Biochemist: A methionine sits on a strand of our target, a bacterial acyl-CoA thioesterase, near loops carrying arginines. Facing it is a 72-residue minibinder.

Target: MTDLEKAREFFGKDTYASETTGIVIEEVAEHYAVCSLAITAAHKNAYGGVMGGAIFTLADYTFAVASNFNSVQTVSVSSNISFIGAAKGTKLTARSSLIKDGRSTCLYSIEINDELGTKVAFVTINGMKLAR

Starting binder: QDFYSMSPKEKFEFLLQLMRERLEEEEEEDEDDEDDDAQLRQMLQQFQRVLDEAEDEEDGEAFLANKAFAFN

Folding the sequences together gives this model.
């Protein structure tokens, strides 16, 4: 199985992210993940804006894949999300970046954009490694 | 025990104790990661404040559950 197939099998068990929200893992590598979300009516509030919770779920799932795949179990302990702009397209993409891989902690950023290049959100997540 | 099966209070206490153990271990090693130590101390202080606040709440378990939702 490819790394992508392995990640999809394991993290697909987070069914709120993978099924209910509909997040798809697109890329995975060591300390790195890209996930996407096709925007549907279920993700929007009564005024047609994409729910902040859906955007955060995308970031959180992307963090989980990036930090846990082929690595020690890692849990998020603090997250910050800045909502930059409203999505104009139909697809959100989250891309992780490892900022710090500490001995016991980690820090990732997650950038969320739509396919039109709209900057939708920027997220930072501090994680705690449960094993070394 | 499995971390995700723990109650909210147990999760906070488990992580707090783990942070304390890790700080003690890192202090004893030659190769010091000052940024990691600083992050652990900050997390420890935040978790201690959350637990202290829960002692003052009428429903401390509900308070902790609301704070623990992001452990992923």
């Amino acid at each position: 199985m490819t790394d992508l197939e392995k990640a999809r099998e394991f993290f697909g068990k987070d069914t709120y992210a993978s099924e209910t929200t509909g997040i798809v893992i697109e890329e995975v590598a060591e300390h790195y993940a890209v996930c996407s979300l096709a925007i549907t009516a279920a993700h929007k509030n009564a005024y047609g804006g994409v729910m902040g919770g859906a955007i955060f779920t995308l970031a959180d799932y992307t963090f989980a894949v990036a930090s846990n795949f082929n690595s020690v179990q890692t849990v998020s302990v603090s997250s910050n999300i800045s909502f930059i702009g409203a999505a104009k397209g139909t697809k959100l993409t989250a891309r992780s970046s490892l900022i710090k891989d500490g001995r016991s902690t980690c820090l990732y950023s997650i950038e969320i954009n739509d396919e039109l290049g709209t900057k939708v959100a920027f997220v930072t997540i501090n994680g705690m490694k449960l094993a070394r | 025990q499995d971390f995700y099966s723990m109650s909210p209070k147990e999760k906070f206490e488990f992580l707090l104790q783990l942070m304390r153990e890790r700080l003690e271990e890192e202090e004893e090693e030659d190769e010091d990661d000052e940024d990691d130590d600083a992050q652990l101390r900050q997390m420890l202080q935040q978790f201690q404040r959350v637990l202290d606040e829960a002692e003052d709440e009428e429903d401390g378990e509900a308070f902790l559950a609301n704070k623990a939702f992001a452990f992923n």

Structural biologist: That is the target's M128, which meets the binder's first and second helices. All the structures and binding effects we discuss are computed predictions, with no laboratory measurement behind them. Each round changes the working design, meaning the best binder so far, and is judged against it.

Biochemist: The first round is M19→F + D36→E. Binder M19, in helix 1, touches target M128. Binder D36, in helix 2, lies against the target's G102–S104 loop and hydrogen-bonds to S104 and T105. Does the binder stick better?

Structural biologist: No, predicted binding is worse, so the starting design stays. F19 still touches M128, and E36 adds a hydrogen bond to the target's R103 backbone. Binder Q39 gains one to T105, but binder M43 and F47 lose their packing on target T105 and V77, respectively. The larger side chains may displace helix 2, though I cannot separate their effects.

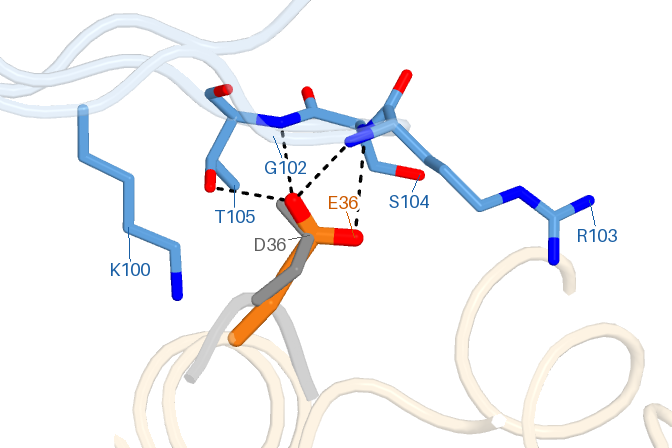
D36→E near target K100 and G102–T105, with the old side chain gray, the new one orange and target residues blue. Here and below, any dashes link polar atoms that lie close in one sampled model; the description keeps to bonds found in a majority of the models.

Biochemist: Binder Y4, in a loop, rests on target V75. Does Y4→H weaken or strengthen the grip?

Structural biologist: Neither; the modelled grip is essentially unchanged, and Y4 stays. Histidine only grazes target Q73 and V75, which suggests that the tyrosine's packing contributes little.

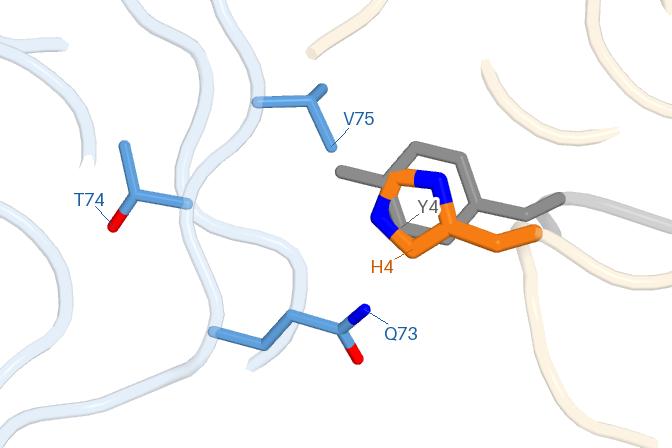
Y4→H beside target Q73, T74 and V75.

Biochemist: Binder R22, in helix 1, hydrogen-bonds to target S104 and the backbone of K129 and L130, and lies against the similarly charged R132. R22→Y: keep or toss?

Structural biologist: Either, as predicted binding hardly moves, so the working design retains R22. Tyrosine contacts target S104, M128 and R132 and hydrogen-bonds along the K129–R132 stretch. Binder Y4 loses its contact with V75, however, and binder L40 loses M128. Those losses may offset any relief from charge repulsion.

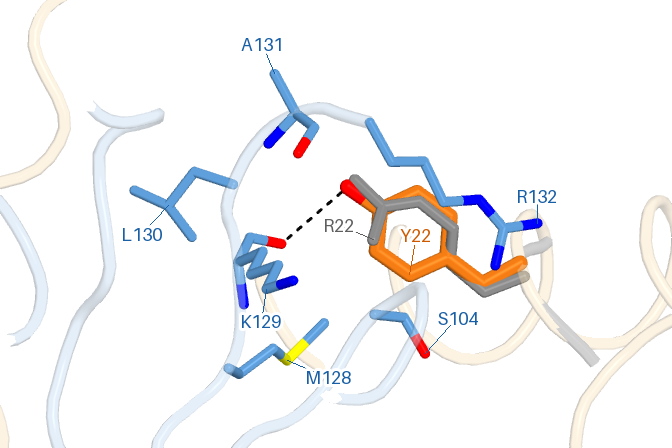
R22→Y with target S104 and M128–R132.

Biochemist: Binder E26, in helix 1, touches target R103 and hydrogen-bonds to S104, on the same loop that binder D36 holds. Does E26→Q + D36→N favour or disfavour binding?

Structural biologist: It disfavours binding in the prediction, and both are dropped. No reliable pose emerges, so I cannot describe new contacts. Removing negative charge beside the target's K100 and R103 is a plausible cost, but either change could be responsible.

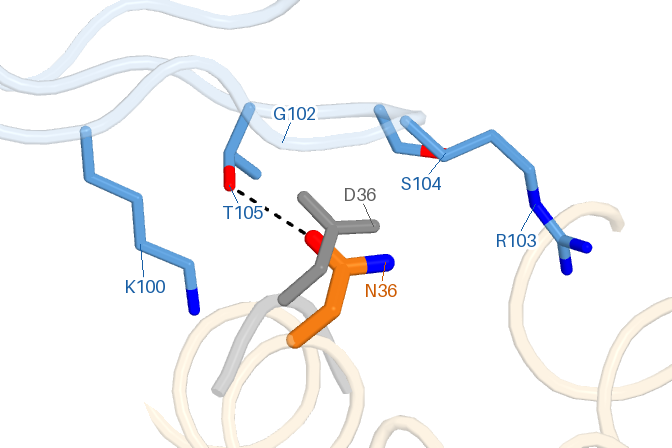
D36→N with target K100 and G102–T105.

Biochemist: Binder F3, in a loop, touches target V75 and L130, while L40, in helix 2, sits against target S104, T105 and M128. Is F3→G + L40→F likely to be harmful?

Structural biologist: Yes, predicted binding is far worse, and neither is kept. The binder's placement becomes uncertain. Glycine removes a hydrophobic side chain, and phenylalanine may crowd the space that leucine fills; either or both could matter.

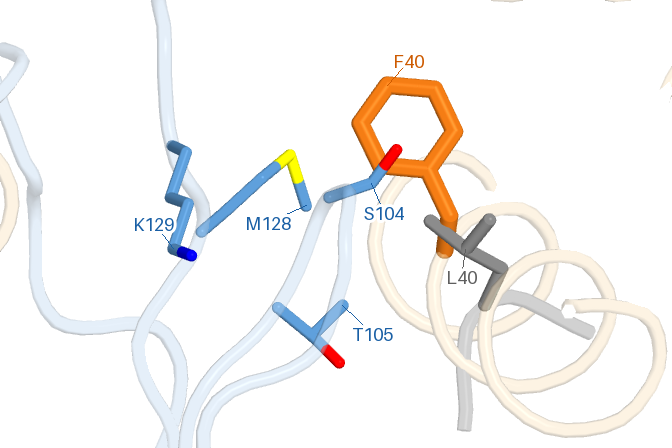
L40→F beside target S104, T105, M128 and K129.

Biochemist: The binder's terminal N72 touches target D60 and makes a backbone hydrogen bond to S76. True or false: N72→S strengthens binding.

Structural biologist: False; computed binding is essentially unchanged, so N72 remains. Serine hydrogen-bonds to target D60 and S76 and preserves the backbone link. That link may matter more than the side chain does.

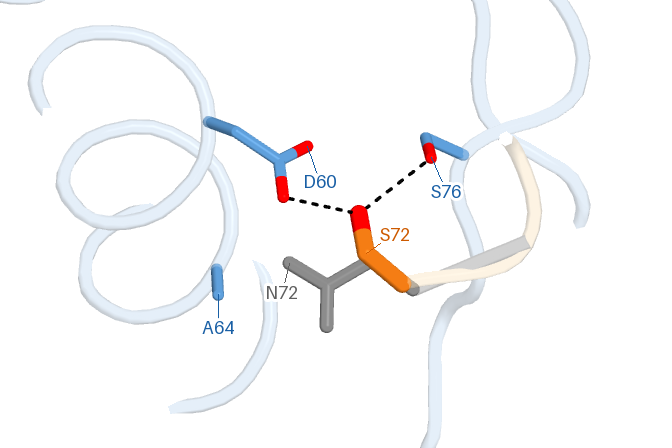
N72→S near target D60, A64 and S76.

Biochemist: In helix 2, binder Q39 leans on target T105, and its neighbour L40 covers target S104, T105 and M128. Does Q39→N + L40→N make the binder stick better?

Structural biologist: No, it is predicted to bind less well, and the pair is discarded. There is no trustworthy pose to inspect. I suspect that a polar asparagine is a poor substitute for leucine against the target's methionine, but this round does not isolate that change.

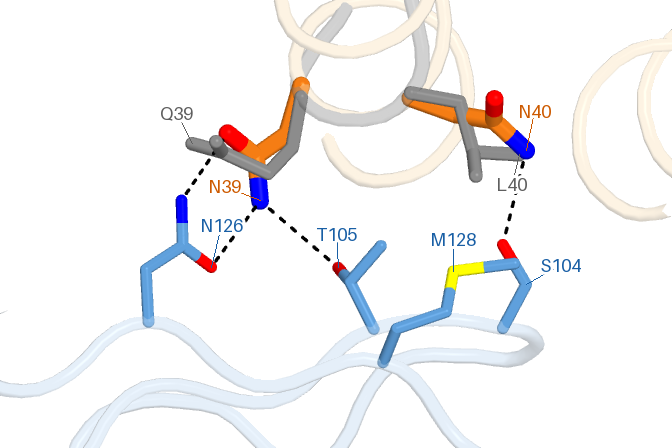
Q39→N + L40→N with target S104, T105, N126 and M128.

Biochemist: Back to binder N72, next to target D60 and S76. Does N72→H loosen or tighten the grip?

Structural biologist: Neither, according to the prediction, and it is not adopted. Histidine hydrogen-bonds to target D60, reaches A64 and keeps the backbone bonding to S76. This chain end appears to accept polar side chains of quite different sizes.

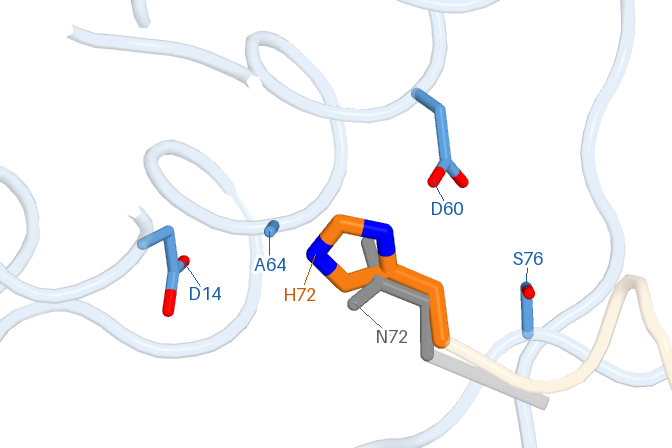
N72→H near target D14, D60, A64 and S76.

Biochemist: Binder L18, in helix 1, nestles against target M128 and L130. Keep or toss L18→W?

Structural biologist: Toss; predicted binding falls sharply. The complex cannot be modelled with confidence, so the reason is an inference: tryptophan is probably too bulky for a spot that accommodates leucine.

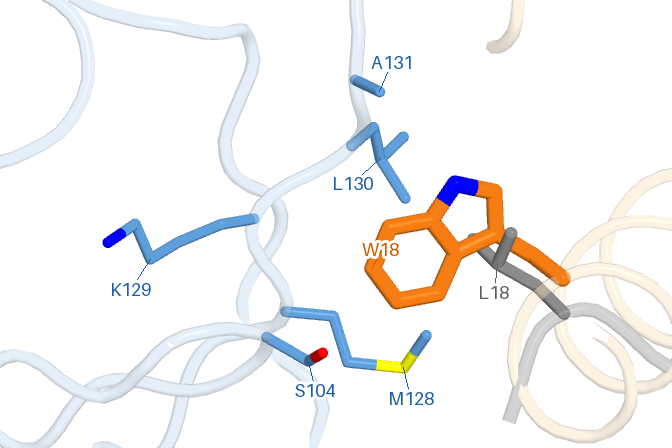
L18→W with target S104 and M128–A131.

Biochemist: Binder Y4 touches target V75, and binder R22 meets target S104, K129, L130 and R132. Does Y4→H + R22→W favour or disfavour binding?

Structural biologist: It does neither in the model, so the working design stands. H4 makes only glancing contact, while W22 spreads over target S104 and M128–R132 but lacks arginine's hydrogen bonds to S104, K129 and L130. The salt bridge to target K100 passes from binder D33 to D32. Broader packing may simply compensate for the lost hydrogen bonds.

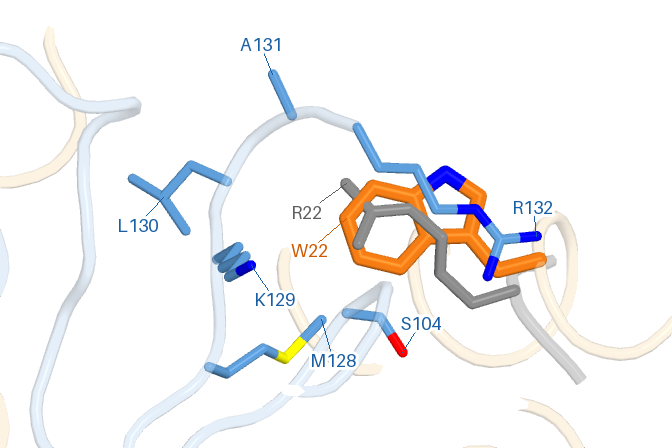
R22→W with target S104 and M128–R132.

Biochemist: Binder E26 lies against target R103 and hydrogen-bonds to S104. Is E26→D likely to be harmful?

Structural biologist: No, it is predicted to be beneficial, and D26 enters the working design. Aspartate forms salt bridges with target R103 and R132. Binder L15 also gains contact with target V75, and binder R22 with M128. The charge is the same, so the shorter side chain probably positions it better between the target's arginines.

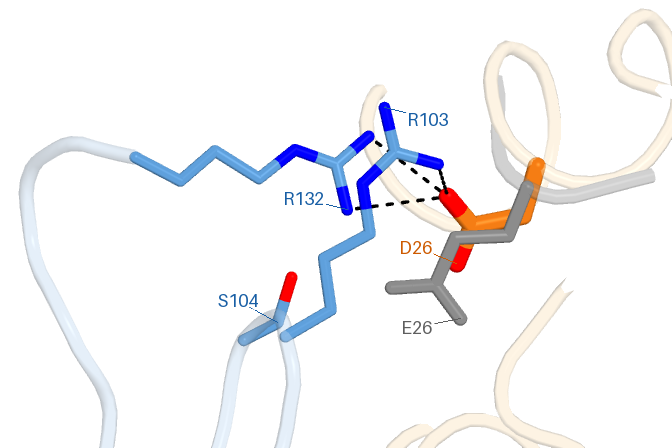
E26→D beside target R103, S104 and R132.

Biochemist: Binder D36 fits against target G102–T105, hydrogen-bonding to the S104 and T105 backbone and the T105 side chain. True or false: D36→T strengthens binding.

Structural biologist: False; predicted binding gets much weaker, and D36 stays. Threonine only brushes that stretch, without those hydrogen bonds, and binder L15 loses target V75. A carboxylate is well suited to accepting hydrogen bonds from backbone NH groups, and a neutral, branched threonine probably cannot reproduce that fit.

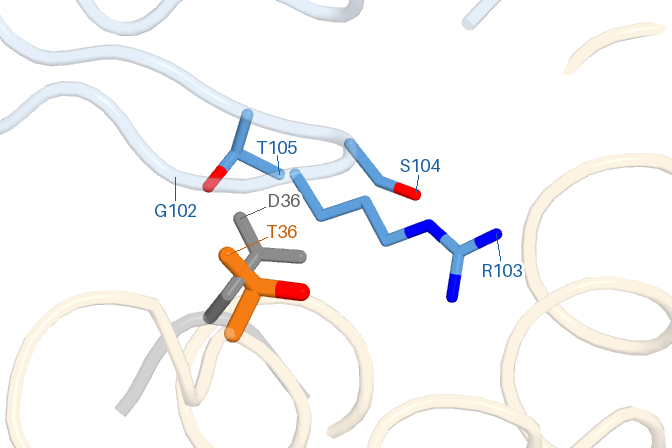
D36→T with target G102, R103, S104 and T105.

Biochemist: Binder R22 now touches target S104, M128 and R132, with hydrogen bonds to S104 and the K129 backbone. Binder N72 bonds to target D60 and S76. Does R22→Y + N72→S make the binder stick better?

Structural biologist: Yes, predicted binding improves, and both join D26 in the working design. Y22 keeps the packing, hydrogen-bonds to the target backbone from K129 to A131, and removes a positive charge beside R132. S72 bonds to D60 and S76. Each change is neutral alone in the starting design, so neither gets sole credit. The gain may depend on their combination or on D26.

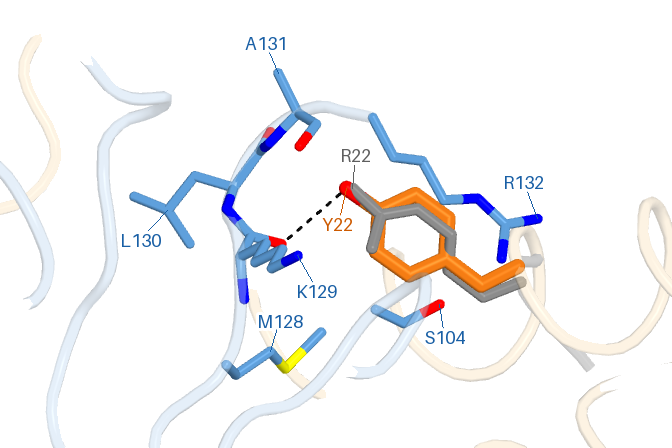
R22→Y beside target S104 and M128–R132.

Biochemist: Binder Y4 rests on target V75, and binder A70, in helix 3, makes a backbone hydrogen bond to target S76. Does Y4→W + A70→N favour or disfavour binding?

Structural biologist: Neither; computed binding is about the same, and they are not carried forward. W4 still touches V75, and N70 makes the same backbone bond. The extra side-chain atoms seem to find nothing useful to do.

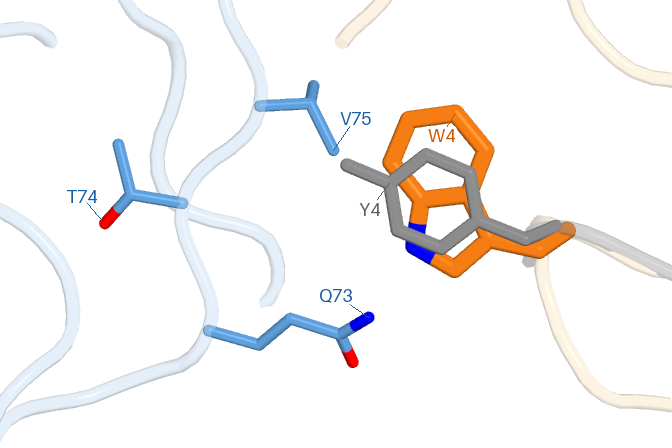
Y4→W near target Q73, T74 and V75.

Biochemist: With binder Y4 still on target V75, is Y4→H likely to harm the current working design?

Structural biologist: No, it is predicted to be neutral here too, and Y4 stays. Histidine again skims target Q73 and V75. Since tyrosine, histidine and tryptophan fare alike, this position looks peripheral.

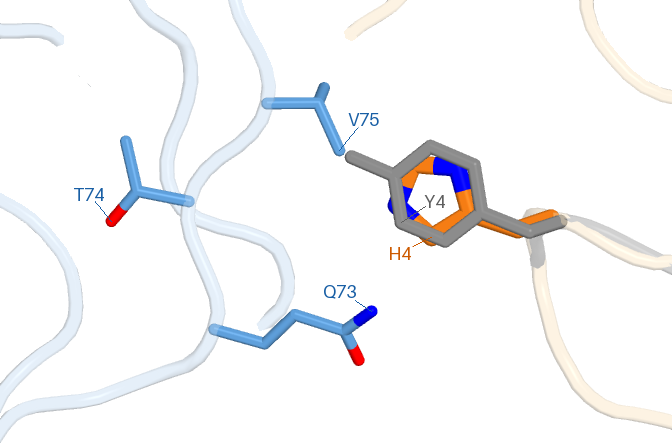
Y4→H with target Q73, T74 and V75.

Biochemist: Binder M19 touches target M128, and binder Q39 touches target T105. True or false: M19→A + Q39→N strengthens binding.

Structural biologist: True, predicted binding improves, and both are kept. A19 scarcely reaches M128, while N39 hydrogen-bonds to target T105 and N126. Binder L40 and M43 gain packing on M128, and M43 on N126, although binder L15 loses V75. The smaller side chains may let helix 2 settle closer, but their contributions cannot be separated. The result also hints that L40→N is the trouble in the earlier pairing with Q39→N.

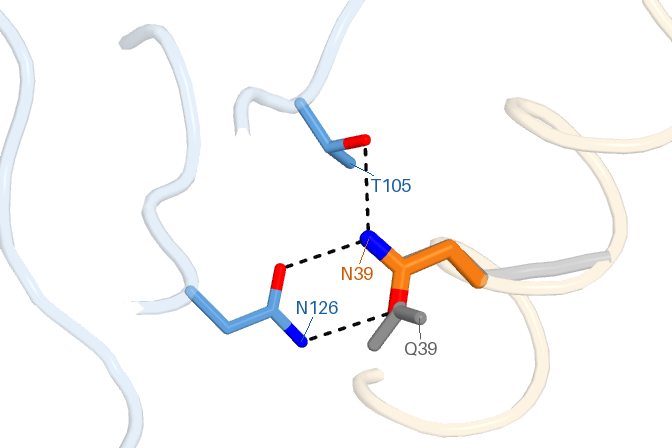
Q39→N beside target T105 and N126.

Biochemist: Which design comes out best overall?

Structural biologist: The one carrying M19→A + R22→Y + E26→D + Q39→N + N72→S. Its predicted binding is far better than that of the starting design, and its interface is modelled with confidence.

Final binder: QDFYSMSPKEKFEFLLQLAREYLEEDEEEDEDDEDDDANLRQMLQQFQRVLDEAEDEEDGEAFLANKAFAFS

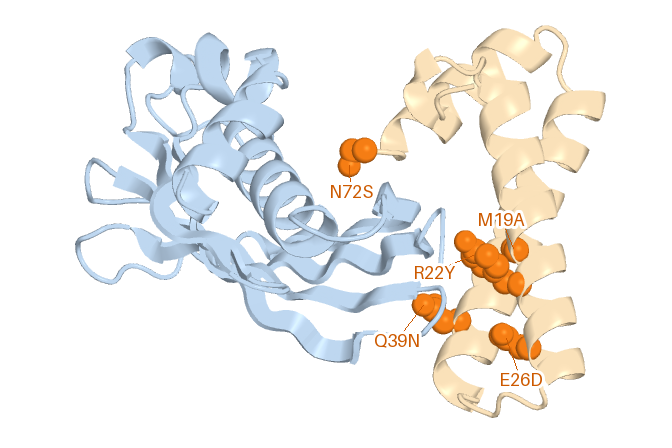
The whole final complex, with the target pale blue, the binder pale orange and side chains that differ from the start as orange spheres.

Biochemist: So what does this target want from a binder?

Structural biologist: The predictions favour a close hydrophobic fit over target V75, V77, M128 and L130, supplied by binder F3, L18, L40, M43 and F47. Beside it they favour well-placed acids: binder D36 against the target's G102–T105 stretch, and binder D26 between target R103 and R132. In combination, they also favour a binder tyrosine at 22 to bond with the target backbone, serine at 72, a small residue at 19, and asparagine at 39 facing target T105 and N126.

Binder positions 4, 70 and 72 appear tolerant of the substitutions tried. The predictions argue most directly against tryptophan at 18 and threonine at 36. From paired changes, and so less certainly, they also discourage stripping the side chain from F3, enlarging position 19, making position 40 bulky or polar, lengthening D36, and neutralising the acids that face the target's basic loop.